The target is holo-[acyl-carrier-protein] synthase from Gammaproteobacteria, the enzyme that attaches a phosphopantetheine arm to acyl carrier protein. The site is a mostly helical surface with adjoining loops and a small part of a strand, and the binder is a 113-residue nanobody. All structures and outcomes described here are computed, and none has been tested in the laboratory.

Target sequence: MIVGTGIDLVQISRIEQVYEKRGERFASHVLHAAEFAEYEKSLYKGRLLAKRFAVKEAATKALGTGQARRVLLRHFYIQHDEHGKPLLMADGEADRLCKELGINSMHVSIADENEYAIASVILERSP

Starting nanobody: DVQLQASGGGSVQAGGSLRLSCVASQNSVENYIMGWYRQVPGSQRERVALILYSVAVYAGSVEGRFTISRDNAKNSIYLQMNNLKPEDSAVYYCRAFSDDDYWGQGTQVTVSS

In silico complex, binder last:
Amino acid sequence: MIVGTGIDLVQISRIEQVYEKRGERFASHVLHAAEFAEYEKSLYKGRLLAKRFAVKEAATKALGTGQARRVLLRHFYIQHDEHGKPLLMADGEADRLCKELGINSMHVSIADENEYAIASVILERSP
Amino acid sequence: DVQLQASGGGSVQAGGSLRLSCVASQNSVENYIMGWYRQVPGSQRERVALILYSVAVYAGSVEGRFTISRDNAKNSIYLQMNNLKPEDSAVYYCRAFSDDDYWGQGTQVTVSS
């Protein structure tokens, strides 16, 4: 059963401008500790952050704004399976809320173009 | 504001162990990324370990030998350093960061052959 859906569209240049101004302080707002090794290696840190921002905003919307008041972007993190498919993971308050709602599957799709990143999240409770 | 106090450094022979502590005061750091960095004179600080909630990550050079842990009731993190090597000698700094970024004063670790 689908518990929630969310979508977010992010202008990459806006995120790049914030990153130029604030640097790693902005990165720590968006990223979980598990994502820092990938971030440190990236040649396109602003684009990486824009994609992660879009995913985590979409995930928060999928949880619902009233339920997700304490959920922070860094409560989520992305891992990849052996084929490179992104897997959405939750920690902290996001994980607690997912367990409370019986969410046991999270699906994410991410696309980007020169100007924009878009992410879609579907949250499921499967028997 | 957050103030960080690191302690537990010292001198030890290779193969030995040390435990570093970092205590935060003035505000809770429960929602901060916490971690340990180290610096040898003339080099940039390098990440040793980070922790956020239930997930910890390590630099490849210390994985399997070092363990970061967190005690939110004491507003503290720890670094258990086992099987120490001379190349682990450095000043170790704790860090708490989120929207804000705080560093502790370092604690010296010296590992002799």
């Amino acid at each position: 059963m689908i518990v929630g859906t969310g979508i977010d569209l992010v202008q990459i240049s806006r995120i790049e401008q914030v990153y130029e101004k604030r640097g790693e302080r902005f990165a720590s707002h968006v990223l979980h500790a598990a994502e820092f090794a990938e971030y440190e290696k990236s040649l396109y840190k602003g684009r990486l952050l824009a994609k992660r921002f879009a995913v985590k905003e979409a995930a928060t919307k999928a949880l619902g704004t009233g339920q997700a008041r304490r959920v922070l972007l860094r409560h989520f993190y992305i891992q990849h399976d052996e084929h490179g498919k992104p897997l959405l993971m939750a920690d902290g308050e996001a994980d607690r809320l997912c367990k409370e709602l019986g969410i046991n599957s999270m699906h994410v799709s991410i696309a980007d173009e020169n100007e924009y990143a878009i992410a879609s999240v579907i949250l499921e409770r499967s028997p | 504001d957050v103030q960080l106090q690191a302690s537990g450094g010292g001198s030890v022979q290779a193969g030995g162990s040390l435990r570093l502590s970092c205590v935060a005061s003035q505000n809770s750091v429960e929602n901060y990324i916490m971690g340990w960095y180290r610096q040898v004179p003339g080099s940039q600080r390098e990440r040793v370990a980070l922790i956020l909630y239930s997930v910890a990550v390590y630099a490849g050079s210390v994985e399997g030998r070092f363990t970061i842990s967190r005690d939110n009731a004491k507003n503290s993190i720890y670094l258990q350093m086992n099987n120490l090597k001379p190349e682990d000698s450095a000043v170790y700094y704790c860090r708490a960061f989120s929207d804000d970024d705080y560093w502790g004063q370092g604690t010296q670790v010296t590992v002799s052959s």

Residues are numbered sequentially along each chain, without an antibody numbering scheme. In the starting model, the binder's Ile33, Leu50 and Phe97 gather around target Phe36, and CDR2 extends across target His32, His75 and Asp91. Binder Arg47 and Arg95 form salt bridges with target Glu40 and Glu24, respectively. Each trial makes one substitution in the incumbent, the best binder design up to that point, and is compared with it.

Trial 1 changes Leu52 to Asp in CDR2, where the leucine rests against target His32 and Arg74. The variant is predicted to bind far more tightly and becomes the incumbent. Asp52 lies against target His32 and Ala33, hydrogen bonds to the Ala33 backbone and forms a salt bridge with Arg74. Nearby, binder Leu50 gains contact with Ala33, and binder Ser54 adds a backbone hydrogen bond to target Asp91. A carboxylate probably suits this spot because Ala33 begins a helix, where backbone amides tend to lack partners.

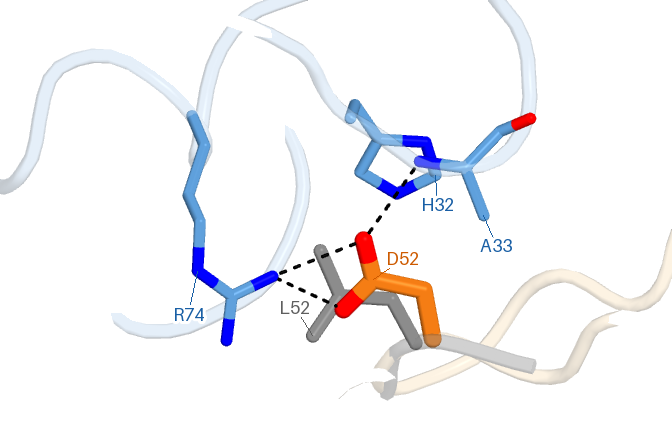
Leu52 to Asp, with the old side chain in gray, the new one in orange and target His32, Ala33 and Arg74 in blue. The close-ups each come from a single predicted structure, whose polar contacts are dashed; the text follows the consensus of the predictions, so the two can differ.

Trial 2 changes Ser98 to Leu in CDR3, at a residue that makes a backbone hydrogen bond to target Ser28. Predicted binding is weaker, so the incumbent stays. The leucine reaches target Arg74, but the hydrogen bond is gone, and the new contact apparently does not make up for it.

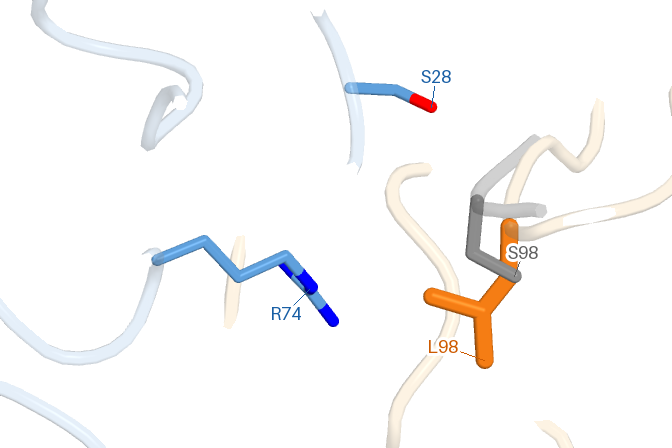
Ser98 to Leu, beside target Ser28 and Arg74.

In trial 3 the substitution is Phe97 to Ile, replacing a CDR3 ring that lies against target Ser28 and Phe36. This design is predicted to bind far more weakly and is dropped. Ile97 keeps only the Ser28 contact, and although binder Ile33 now meets target Arg74, the salt bridge from binder Arg95 to Glu24 is lost. The branched side chain is probably too short to reach Phe36.

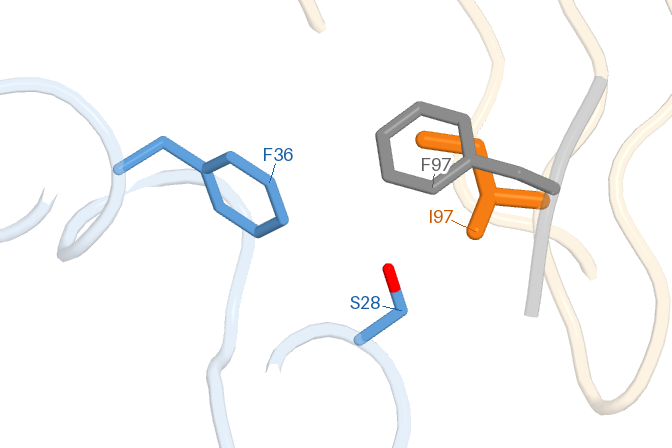
Phe97 to Ile, with target Ser28 and Phe36.

Trial 4 changes Ile33 to Gln in CDR1, where the isoleucine contacts target Phe36. Far weaker binding is predicted, and the substitution is rejected. Glutamine hydrogen bonds to the backbone of target Leu31 and touches Arg74, but leaves Phe36. Contacts also shift elsewhere, with binder Arg47 taking over target Glu24 from Arg95. The new hydrogen bond seems to come at the cost of nonpolar packing and a rearranged interface.

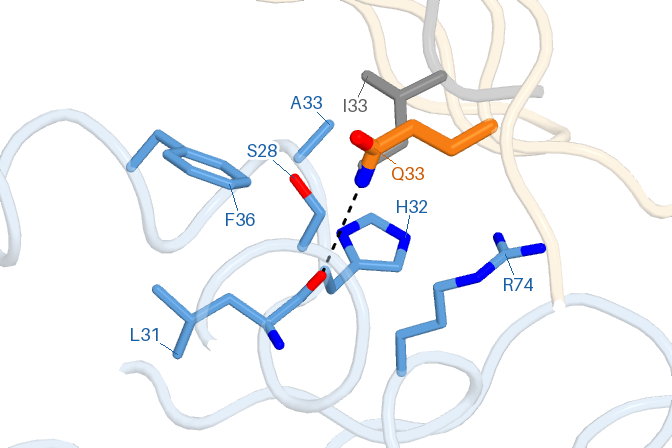
Ile33 to Gln, among target Ser28, Leu31, His32, Ala33, Phe36 and Arg74.

Leu50 to Tyr, in trial 5, alters a CDR2 residue seated on target Ala33 and Phe36. The variant is predicted to bind much more weakly and is discarded. Its complex cannot be modelled reliably, so there are no new contacts to interpret. Tyrosine may simply be too large for the space.

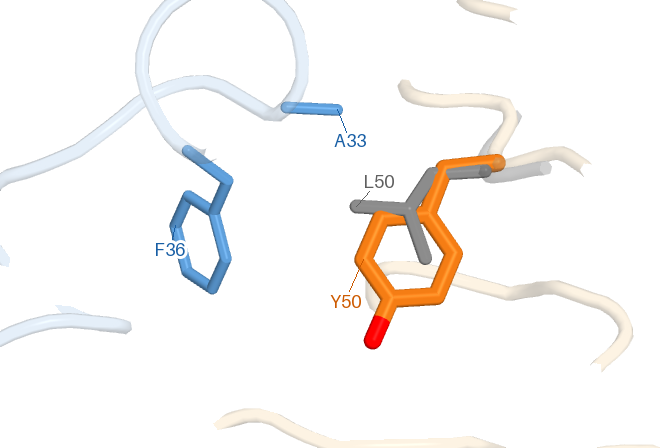
Leu50 to Tyr, with target Ala33 and Phe36.

Trial 6 changes Tyr53 to Pro. This CDR2 tyrosine spans target Arg74, His75, Asp91 and Gly92 and hydrogen bonds to His75. The incumbent holds, as the variant is predicted to bind more weakly. Proline retains only Asp91 and Gly92, and binder Val55 parts from target Tyr77. The likely cause is the loss of the long aromatic side chain, though proline may also constrain the loop.

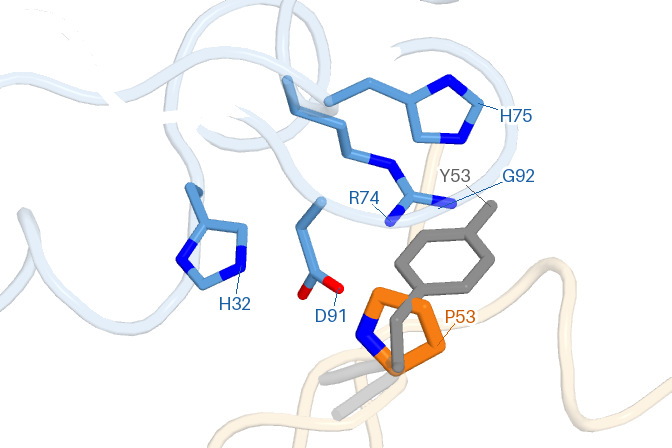
Tyr53 to Pro, near target His32, Arg74, His75, Asp91 and Gly92.

Trial 7 changes Asp101 to Phe, at a CDR3 position with no consistent contact with the target. The design is predicted to bind more tightly, and Phe101 is carried forward with Asp52. The ring lies against target Glu24, Arg25 and Ser28. It probably covers the nonpolar stems of the two charged side chains, and removing a negative charge near Glu24 may also help.

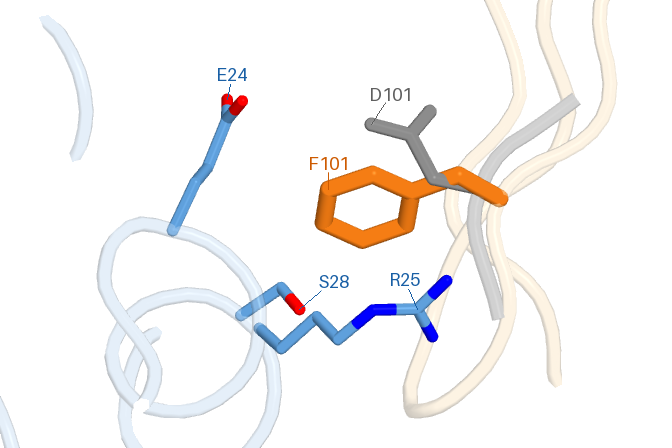
Asp101 to Phe, with target Glu24, Arg25 and Ser28.

In trial 8, Asp99 to Tyr replaces a CDR3 residue that makes a backbone hydrogen bond to target Arg25 and a further hydrogen bond to His29. Binding is predicted to weaken, and Asp99 is kept. Tyrosine preserves the bond to Arg25 but loses the one to His29, which suggests that the short carboxylate is the better partner for that histidine.

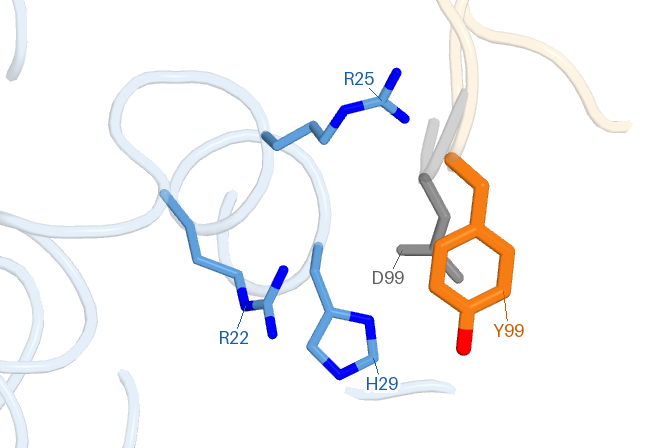
Asp99 to Tyr, beside target Arg22, Arg25 and His29.

Trial 9 repeats Ser98 to Leu, now with Phe101 present and the serine still making its backbone hydrogen bond to target Ser28. The variant is predicted to bind about as tightly as the incumbent, which remains in place. Leucine only grazes target His29 and Arg74. Binder Phe97 gains His29, but both it and Ile33 lose target Phe36, and binder Asp99 loses its bond to Arg25. The contacts do not explain why these losses cost so little.

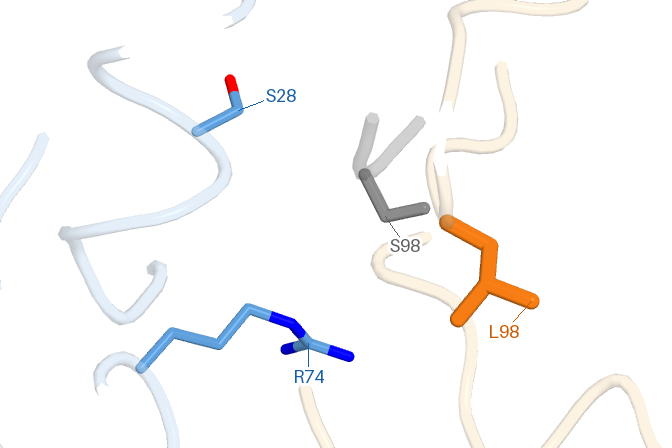
Ser98 to Leu, shown with target Ser28 and Arg74.

Trial 10 changes Leu50 to Pro, at the position that contacts target Ala33 and Phe36. This variant is predicted to bind more weakly and is set aside. Proline touches the same residues, but binder Phe97 moves from target Phe36 to Arg25 and His29, and binder Ser98 loses its bond to Ser28. The cost therefore seems indirect, perhaps arising from a change in how the nanobody sits on the site.

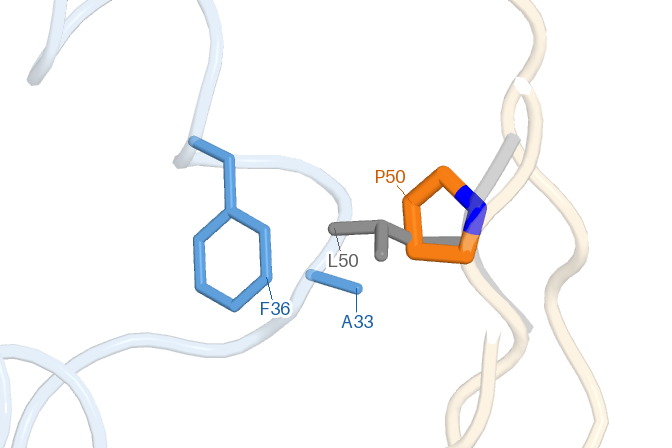
Leu50 to Pro, with target Ala33 and Phe36.

Arg95 to Pro, in trial 11, replaces the CDR3 arginine paired with target Glu24. Predicted binding is far weaker, and the arginine stays. Proline makes no lasting contact with the target, while binder Leu50 loses Ala33 and binder Ser98 its bond to Ser28. Either the missing salt bridge or a distorted backbone at the base of CDR3 could be responsible, and this trial cannot separate the two.

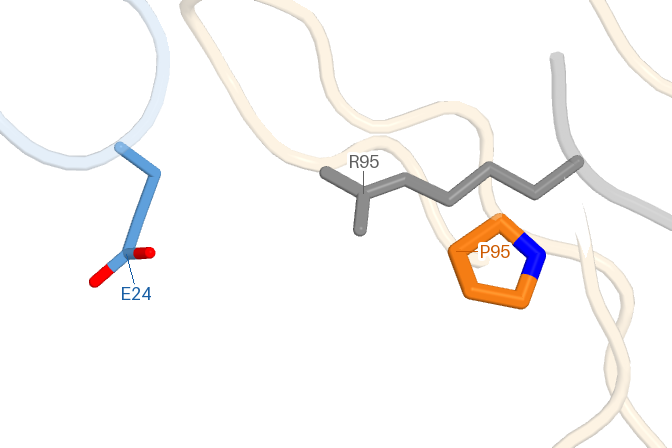
Arg95 to Pro, beside target Glu24.

Trial 12 changes Ile33 to His, again replacing the CDR1 contact with target Phe36. Tighter binding is predicted, and His33 joins Asp52 and Phe101 in the incumbent. Histidine hydrogen bonds to the backbones of target Ser28 and Leu31 while fitting against Ser28, His32, Phe36 and Arg74. Binder Asn31 also reaches target Leu72, although the salt bridge from binder Asp52 to Arg74 and the bond from binder Ser98 to Ser28 disappear. Unlike glutamine, the flat ring bonds to the backbone without giving up Phe36, which probably accounts for the difference.

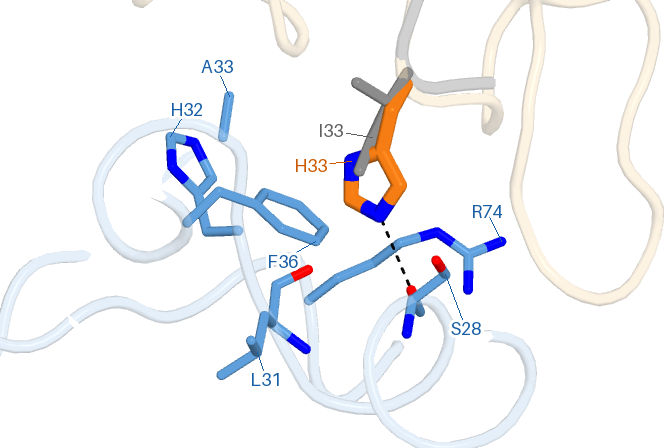
Ile33 to His, among target Ser28, Leu31, His32, Ala33, Phe36 and Arg74.

Trial 13 applies Ser98 to Leu to this incumbent, in which the serine only brushes target Arg25, Ser28, His29 and Arg74. The variant is predicted to bind more weakly and is not kept. Leucine makes only marginal contact with His29 and Arg74, binder Phe97 shifts away from target Phe36, and binder Asn31 and Val57 lose target Leu72 and Ala34. With no serine hydrogen bond to lose here, the added bulk may be unsettling its neighbours, although a similar shift of Phe97 has no clear cost in trial 9.

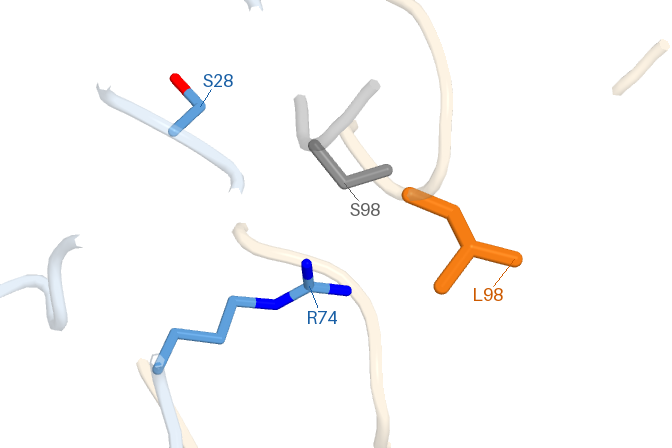
Ser98 to Leu, near target Ser28 and Arg74.

Trial 14 changes Asp52 to Gly, removing a side chain that touches target His32 and Ala33 and bonds to the Ala33 backbone. Weaker binding is predicted, so the aspartate remains. Glycine scarcely reaches the target, and binder His33 loses its hold on Ser28, though binder Tyr53 and Val55 gain hydrogen bonds. Because the incumbent already lacks the Arg74 salt bridge, the result suggests that the aspartate's packing and backbone bond have value of their own. A more flexible loop may contribute as well.

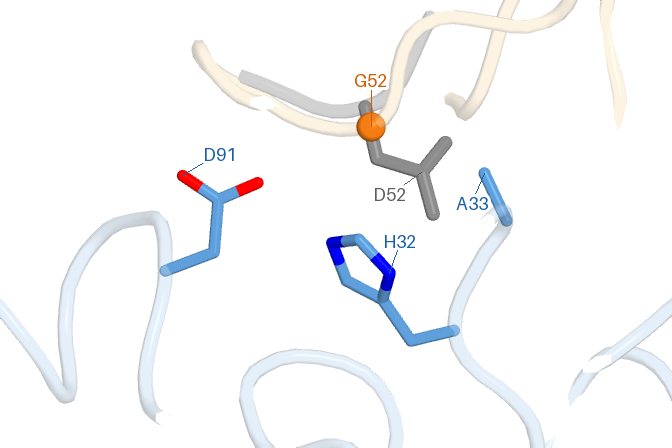
Asp52 to Gly, with target His32, Ala33 and Asp91.

In trial 15, Ile51 to Ala shortens a CDR2 residue that lies at the edge of contact with target Ala33. Predicted binding is essentially unchanged, and the incumbent is retained. Alanine is just as peripheral, while binder Asn31 gains a hydrogen bond to target His75 and binder Val57 loses Ala33 and Ala34. This side chain probably contributes little to the interface.

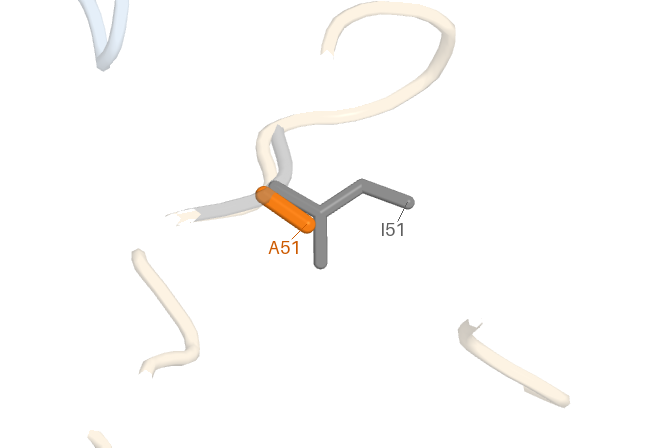
Ile51 to Ala, with no target residue close enough to be drawn.

Trial 16 changes His33 to Asn. The histidine bonds to the backbones of target Ser28 and Leu31 and contacts Ser28, His32, Phe36 and Arg74. The variant is predicted to bind far more weakly and is rejected. Asparagine merely skims target Ala33 and Arg74, and binder Phe97 also loses Phe36. Together with the glutamine result, this suggests that polarity alone is insufficient and that the ring's reach and shape matter.

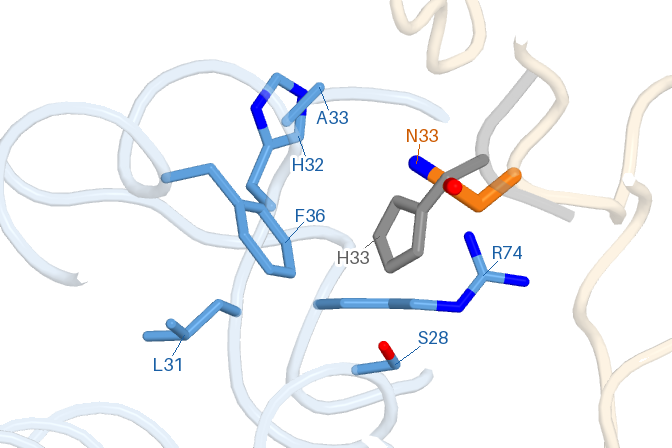
His33 to Asn, among target Ser28, Leu31, His32, Ala33, Phe36 and Arg74.

The best design overall is that of trial 12, which combines Leu52 to Asp, Asp101 to Phe and Ile33 to His. It is predicted to bind far more tightly than the starting nanobody, and its interface is modelled with confidence.

Final nanobody: DVQLQASGGGSVQAGGSLRLSCVASQNSVENYHMGWYRQVPGSQRERVALIDYSVAVYAGSVEGRFTISRDNAKNSIYLQMNNLKPEDSAVYYCRAFSDDFYWGQGTQVTVSS

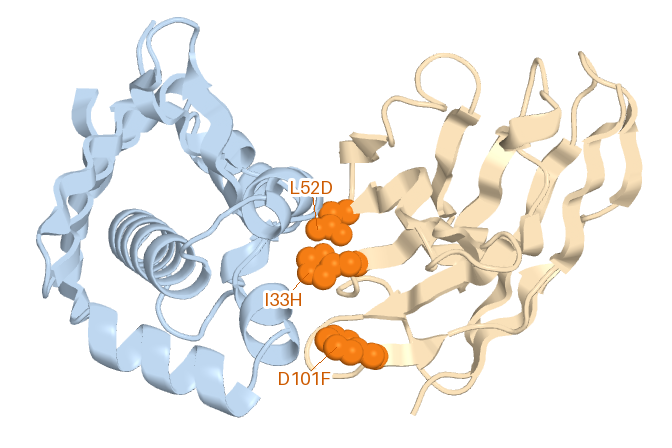
The whole final complex, with the target in pale blue, the binder in pale orange and the side chains that differ from the start as orange spheres.

For this target, the predictions favor close packing around its Phe36 together with hydrogen bonds to its exposed backbone at Ser28, Leu31 and Ala33. On the binder, that means leucine at position 50, an aromatic ring at 97, a histidine at 33 that both packs and bonds, and a short carboxylate at 52. Toward the edges, they favor aromatic residues at binder position 53, against target His75 and Asp91, and at 101, over Glu24 and Arg25, along with an aspartate at 99 for target His29. Arginine is strongly preferred to proline at binder position 95, although its salt bridge is not among the final design's main contacts.

The predictions argue against proline at binder positions 50, 53 and 95, tyrosine at 50 and 99, amide side chains at 33, glycine at 52 and isoleucine at 97. Leucine at 98 brings no benefit in any background tried, and position 51 tolerates alanine without gain.